Nanobody design against PqqD

The target was coenzyme PQQ synthesis protein D (PqqD) from Sphingobacteriaceae.

Target sequence: MVNLQSILKRNDANFLASELGNETVIMDINTGDYLGLNEVSTDIWKMLQQPLAANDVVDNLLALYNVSRGECEKQTLAFLNQMLEQHMISISV

Starting nanobody, numbered sequentially along the chain: EVQLVESGGGLVQAGGSLRLSCVASGIFAFFISSAWYRQPPGNERDWVATIRLSRTDYADSVKGRFTVSRDNAKNTLYLQMNSLEPEDTATYYCWDRTNNIWGQGTLVTVSS

This is the structural model for those sequences.
């Protein structure tokens, strides 16, 4: 379970991003499963090029989007937990 | 806050087709793992189809006739329903795993 203090890192060994037209697509290299990203999910994926605390992801998103901190925290944690469930990211120790 | 709204339901003759849409609203609208369910009149909500990343799964009763797809550029989940049968009559709901939320449903009625 991701919380605001969790440090997150991308599973770049097993998930690769590429540009497909105007869309960023993340692919699991072992299964061939893929996911097209939208603007917000692309921003989050790029922020995680280096390990980053979930609270820092929230702070960066608040600088980019007009949303309350409470809503941003809730929705960012929900999104990151889904990425964790799909093994696209992990919690760093 | 993320909300889901289904549309595209209606009355259709057996053998016909409909395309349902589920639009997610909010700046964090995004589909990773999602599903369609349906509730026939007077019955429980039944699973129809799931999409997770690019992998899709279908209930046996709809396999080969229904196709789930996703377009995150439009924050939309789709259900293409072909070769419709009267037994497909139900209220159809989309479900998003990320936020564990449901839409309000769209009614599909298939007449003989």
């Amino acid at each position: 379970m991701v919380n605001l203090q969790s440090i997150l890192k991308r599973n770049d060994a097993n998930f690769l991003a590429s540009e497909l037209g105007n869309e960023t697509v993340i692919m699991d290299i072992n299964t061939g499963d893929y996911l097209g990203l939208n603007e917000v999910s692309t921003d989050i994926w790029k922020m995680l090029q280096q390990p980053l605390a979930a609270n820092d992801v929230v702070d960066n998103l608040l600088a980019l989007y007009n949303v309350s901190r409470g809503e941003c925290e809730k929705q960012t944690l929900a999104f990151l937990n889904q990425m964790l469930e799909q093994h696209m990211i992990s919690i760093s120790v | 806050e993320v909300q889901l709204v289904e549309s595209g339901g209606g009355l259709v003759q057996a053998g016909g087709s409909l395309r349902l849409s589920c639009v997610a609203s909010g700046i964090f609208a995004f589909f990773i793992s999602s599903a369609w369910y349906r509730q026939p009149p007077g019955n429980e909500r039944d699973w129809v189809a799931t999409i997770r990343l690019s992998r899709t799964d279908y209930a046996d009763s709809v396999k080969g006739r229904f196709t789930v797809s996703r377009d995150n550029a439009k924050n939309t989940l789709y259900l293409q329903m072909n070769s419709l049968e009267p037994e497909d009559t139900a209220t159809y709901y989309c479900w998003d795993r990320t936020n564990n939320i449901w839409g309000q449903g769209t009614l599909v009625t298939v007449s003989s």

All structures here were predicted, and every binding outcome was computed from them rather than measured.

1. The first mutant carried p.Ser54Asn in CDR2. Ser54 hydrogen-bonded to the target's Asp33 and paired backbone to backbone with its strand residue Tyr34. The calculation was indifferent, and the starting design remained the incumbent. Asn54 lost the Asp33 hydrogen bond but rested against that residue and kept the backbone pairing, which probably mattered more.

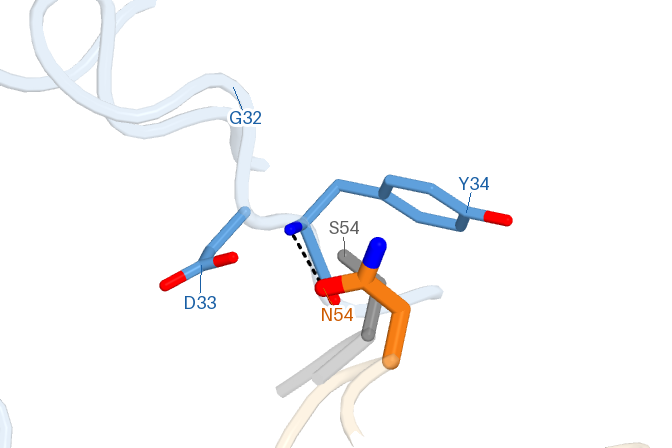
Position 54 with p.Ser54Asn beside target Gly32, Asp33 and Tyr34, with the old side chain gray, the new one orange and target residues blue. Each close-up shows one of several predicted models, with close polar atoms joined by dashes; only those that persist from model to model count as bonds in the text.

2. In CDR3, p.Arg97Ile replaced an arginine that lay against the target's helical Gln82 and formed a salt bridge with Glu85. This was predicted to destabilize the complex severely. No reliable binding mode emerged, perhaps because a short hydrocarbon could not complement this polar, acidic patch.

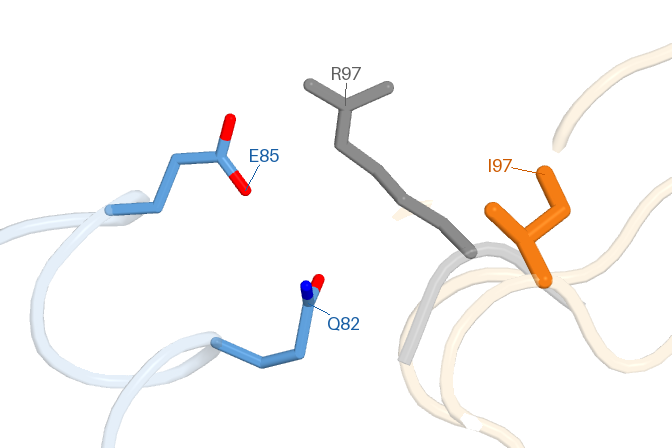
The p.Arg97Ile site with target Gln82 and Glu85.

3. The mutation p.Ser54Thr added a methyl group to the serine bonded to target Asp33 and Tyr34. It was strongly disfavored by the calculation. The nanobody could not be placed with confidence. Since asparagine had been tolerated, branching right beside the paired backbone was a plausible cause.

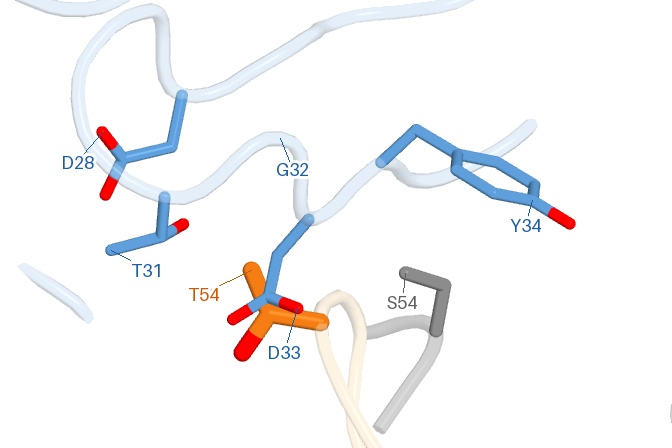
The p.Ser54Thr mutant overlaid on the incumbent's pose, near target Asp28, Asp33 and Tyr34.

4. The pair p.Ser54His + p.Arg55Phe altered both the strand-pairing serine and its neighbor, which formed a salt bridge with target Asp33. Affinity was expected to fall sharply. The docking was uncertain; crowding at the strand, the lost charge or both could have been responsible.

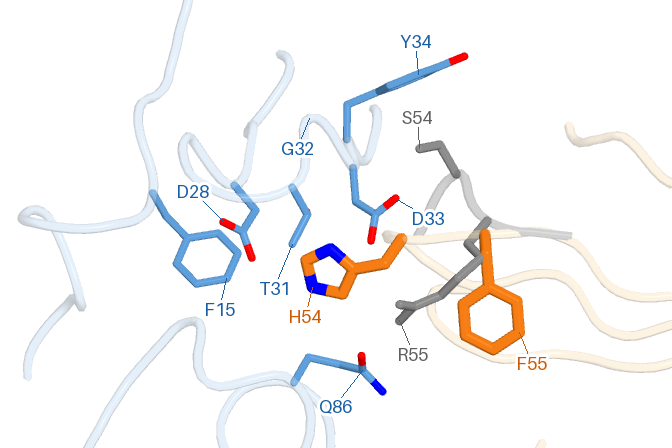
The p.Ser54His + p.Arg55Phe mutant superimposed on the incumbent's pose, near target Phe15, Asp33 and Tyr34.

5. With p.Thr98Trp, a large ring replaced the CDR3 threonine resting on the target's Ala78 and Gln82. The calculation weighed heavily against it. No dependable complex was obtained, suggesting too little room for an indole against this helix.

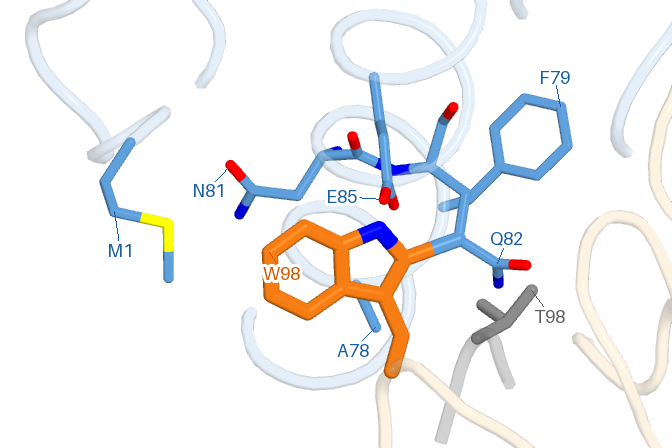
The p.Thr98Trp site with target Ala78, Asn81, Gln82 and Glu85.

6. Next came p.Ile27Pro + p.Arg97Tyr. Ile27, in CDR1, contacted target Tyr65 and Val67, while Arg97 engaged Gln82 and Glu85. The combination was predicted to destabilize the complex and was dropped. Pro27 lay against Val67 and Glu71, and Tyr97 only grazed Gln82. Losing the Glu85 salt bridge, as in mutant 2, may have hurt, although the proline's effect could not be separated.

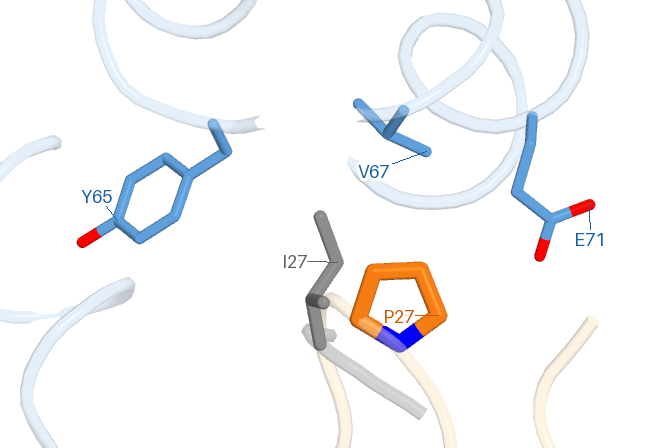
The p.Ile27Pro site with target Tyr65, Val67 and Glu71.

7. The mutation p.Phe28Lys changed a CDR1 ring nestled among the target's Val40, Leu61, Val67, Cys72 and Gln75. It was expected to reduce affinity greatly. The model found no convincing placement, consistent with the cost of putting a charge into a largely hydrophobic pocket.

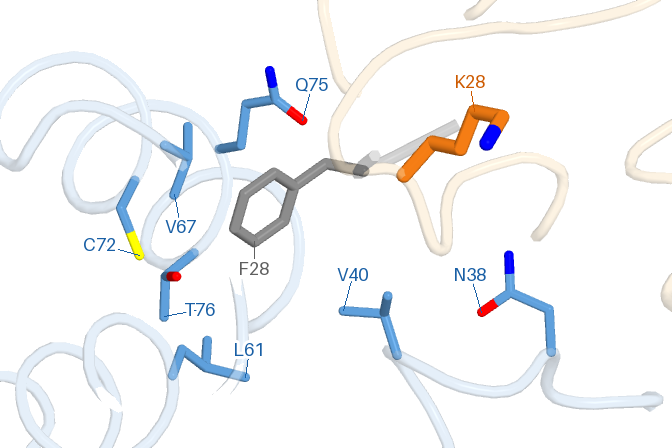
The p.Phe28Lys site with target Val40, Leu61, Val67, Cys72 and Gln75.

8. In p.Ser54Tyr, an aromatic residue took the place of the serine alongside target Asp33 and Tyr34. A large loss of stability was predicted. The binding mode was unresolved, and the ring may have obstructed the close approach that backbone pairing requires.

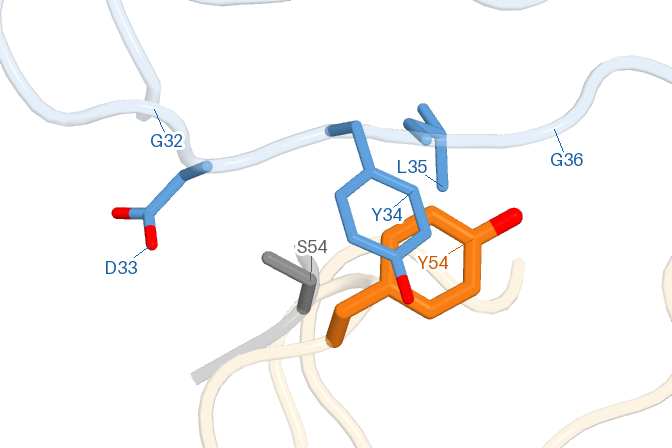
The p.Ser54Tyr mutant laid over the incumbent's pose, beside target residues Gly32 to Gly36.

9. The double mutant p.Phe28Asp + p.Ile32Thr changed the pocket phenylalanine and a CDR1 isoleucine touching target Leu35, Phe79 and Gln86. It was heavily disfavored by the calculation. No trustworthy structure resulted. Both mutations put polar groups against nonpolar surfaces, so either could have contributed.

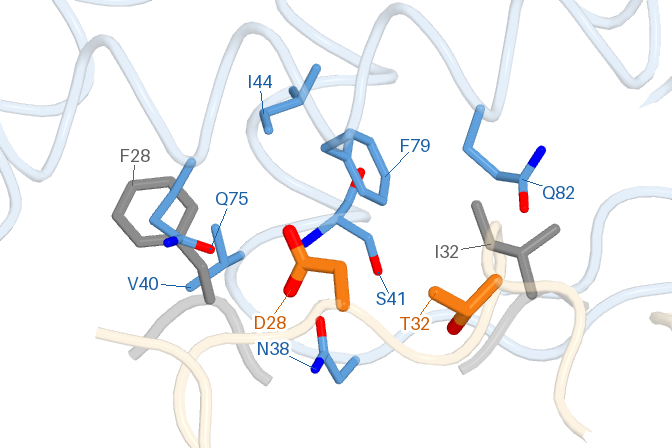
The p.Phe28Asp + p.Ile32Thr mutant overlaid on the incumbent's pose, near target Val40, Ile44, Gln75 and Phe79.

10. The mutation p.Ala29Thr enlarged a CDR1 residue whose backbone hydrogen-bonded to Asn38 in a target loop. Predicted affinity was essentially unchanged, so the incumbent stayed. Thr29 kept that bond, and the binder's Val2 and Phe28 gained contacts with target Gln75, but the new side chain apparently found no partner.

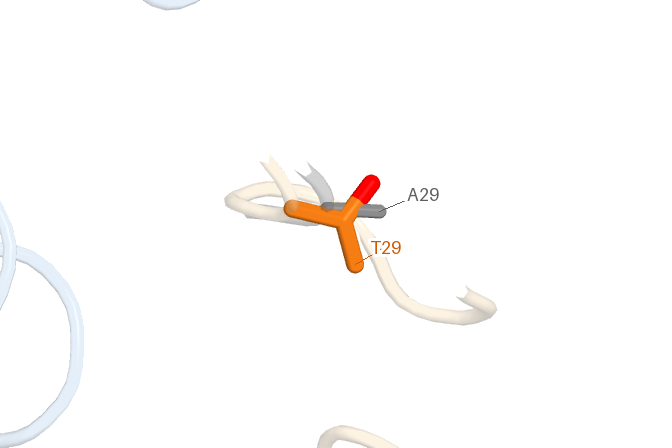
The p.Ala29Thr site, with no target residue close enough to be drawn.

11. At the same position, p.Ala29Gln put a longer side chain on the alanine's backbone link to target Asn38. This was predicted to stabilize the complex, and the mutant became the incumbent. Gln29 lay against Leu37, Asn38 and Ser41, hydrogen-bonding to Ser41 and the backbones of Gly36 and Asn38, while its own backbone bonded to Gln82. The amide's reach probably outweighed losses elsewhere, including the hydrogen bond from binder Ser54 to target Asp33.

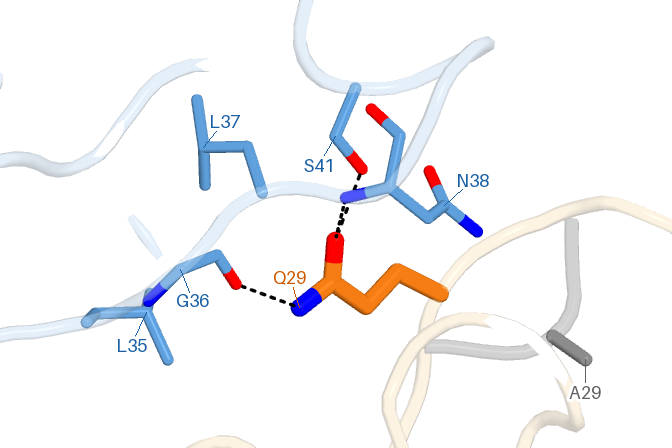
The p.Ala29Gln site with target Leu35, Gly36, Leu37, Asn38 and Ser41.

12. On that background came p.Phe31Tyr + p.Ile32Val in CDR1. Phe31 only brushed target Gln82, whereas Ile32 contacted Leu35, Phe79, Gln82 and Gln86 and made a backbone hydrogen bond to Gln82. The pair was expected to reduce affinity drastically. The pose was unreliable, and the earlier contacts did not explain why such conservative changes cost so much.

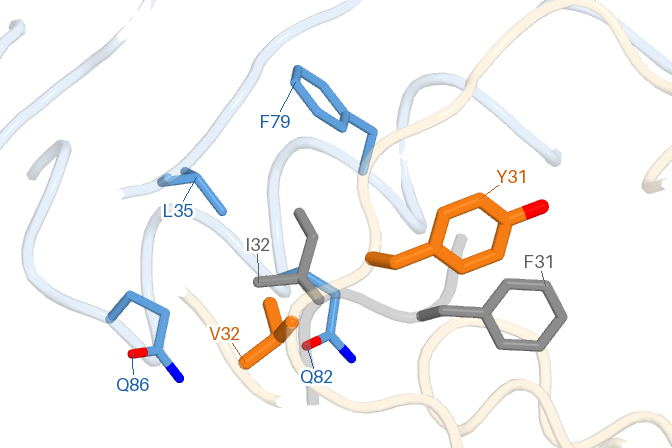
The p.Phe31Tyr + p.Ile32Val sites with target Leu35, Phe79, Gln82 and Gln86.

13. The single mutation p.Ile32Asp placed a charge where isoleucine had covered target Leu35 and Phe79. The calculation strongly disfavored it. No credible complex formed in the model, probably because burying a carboxylate against those side chains was costly.

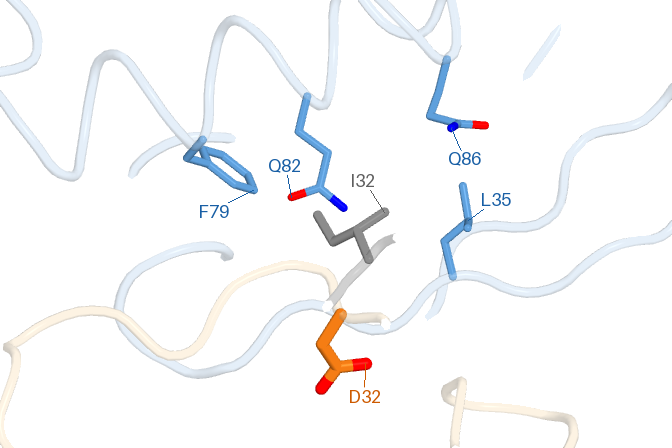
The p.Ile32Asp site with target Leu35, Phe79, Gln82 and Gln86.

14. In CDR2, p.Leu53Phe enlarged a residue touching the target's Asp33, Leu35, Gln86 and Met88. The complex was predicted to be about as stable as before, and leucine was retained. Phe53 left Gln86 but reached Phe15, Asp28 and Tyr34, while binder Arg52 gained a salt bridge with Asp28 and Gln29 lost its bond to Gln82. The site seemed to accept either hydrophobic residue.

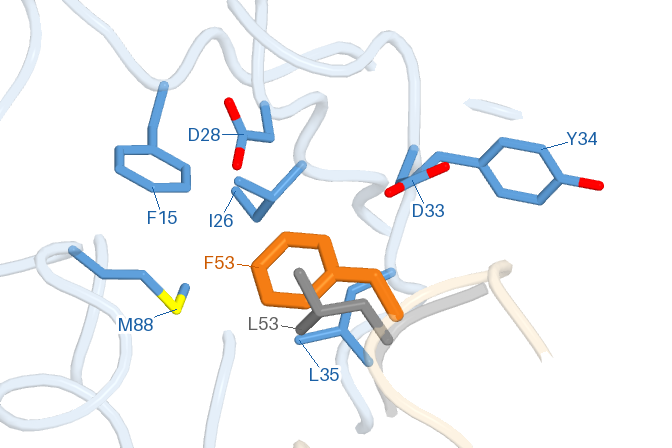
The p.Leu53Phe site with target Phe15, Asp28, Asp33, Tyr34, Leu35 and Met88.

15. The mutation p.Thr98Asn replaced a threonine that now lay against target Asn81, Gln82 and Glu85 and hydrogen-bonded to Glu85. The calculation had no clear preference, leaving the incumbent in place. Asn98 kept the Gln82 contact and the Glu85 bond, suggesting that a compact polar residue sufficed.

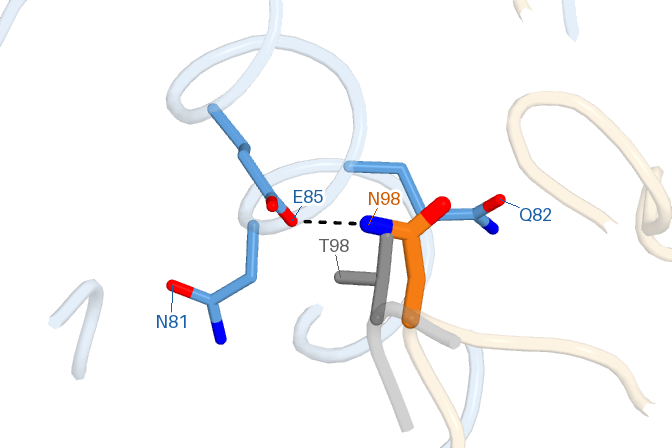
The p.Thr98Asn site with target Asn81, Gln82 and Glu85.

16. With p.Ser33Asn, an amide replaced a CDR1 serine that only skimmed target Gln82 and Gln86. It was expected to enhance affinity and was carried forward. Asn33 hydrogen-bonded to Glu85, and binder Phe30 gained contact with target Ala78. The extra length likely brought a donor within reach of the carboxylate.

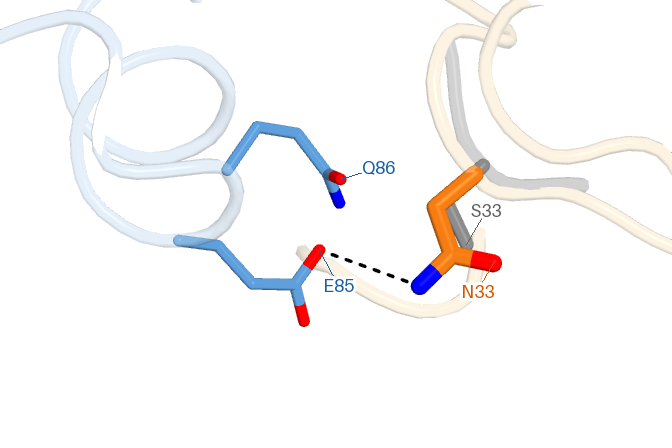
The p.Ser33Asn site with target Glu85 and Gln86.

17. The pair p.Gly26Ile + p.Ile32Val altered CDR1, where Gly26 scarcely reached target Gln75 and Ile32 touched Leu35, Gln82 and Gln86. This mutant was favored by the calculation and became the incumbent. Ile26 rested on Gln75, Val32 preserved the isoleucine's contacts, and binder Phe28 exchanged target Cys72 for Ile44 and Phe79. Better seating of the loop was a possible reason, but neither mutation was tested alone. Valine's acceptance here cast suspicion on Tyr31 in mutant 12, although the backgrounds differed.

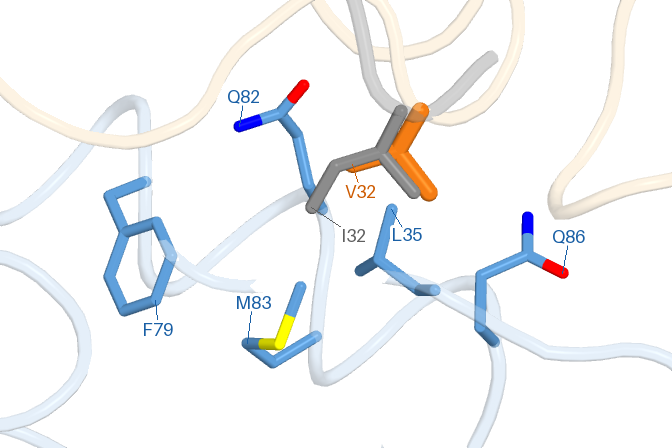
The p.Ile32Val site with target Leu35, Phe79, Gln82, Met83 and Gln86.

The best design overall carried p.Gly26Ile + p.Ala29Gln + p.Ile32Val + p.Ser33Asn. Its interface was confidently modelled, and its predicted binding was far better than that of the starting nanobody.

Final sequence: EVQLVESGGGLVQAGGSLRLSCVASIIFQFFVNSAWYRQPPGNERDWVATIRLSRTDYADSVKGRFTVSRDNAKNTLYLQMNSLEPEDTATYYCWDRTNNIWGQGTLVTVSS

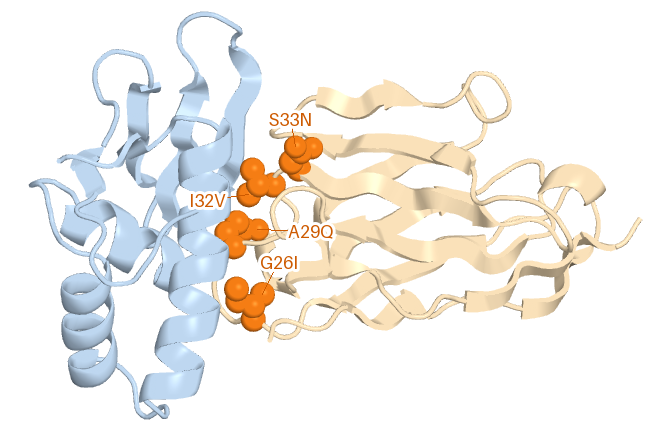
The whole final complex, with the target pale blue, the binder pale orange and side chains differing from the start as orange spheres.

The predictions favored a binder whose CDR1 combined hydrophobic packing with well-placed amides. That meant Phe28 in the target pocket around Val40, Ile44, Leu61 and Phe79, and isoleucine or valine at position 32 against target Leu35. Gln29 reached the target's Gly36 to Ser41 segment, and Asn33 reached Glu85. Ile26 against target Gln75 was favored only as tested, together with Val32.

In CDR2, the calculations accepted leucine or phenylalanine at position 53, and serine or asparagine at 54, whose backbone paired with target Tyr34. Arg52 and Arg55 complemented target Asp33 in the final model. In CDR3, threonine or asparagine suited position 98 near target Glu85. Arg97 appeared worth keeping, though it was absent from the final contacts and was only varied in the starting design.

The predictions argued against charges at binder positions 28 and 32, β-branched or aromatic residues at 54, isoleucine at 97 and tryptophan at 98, with a more tentative warning against tyrosine at 31.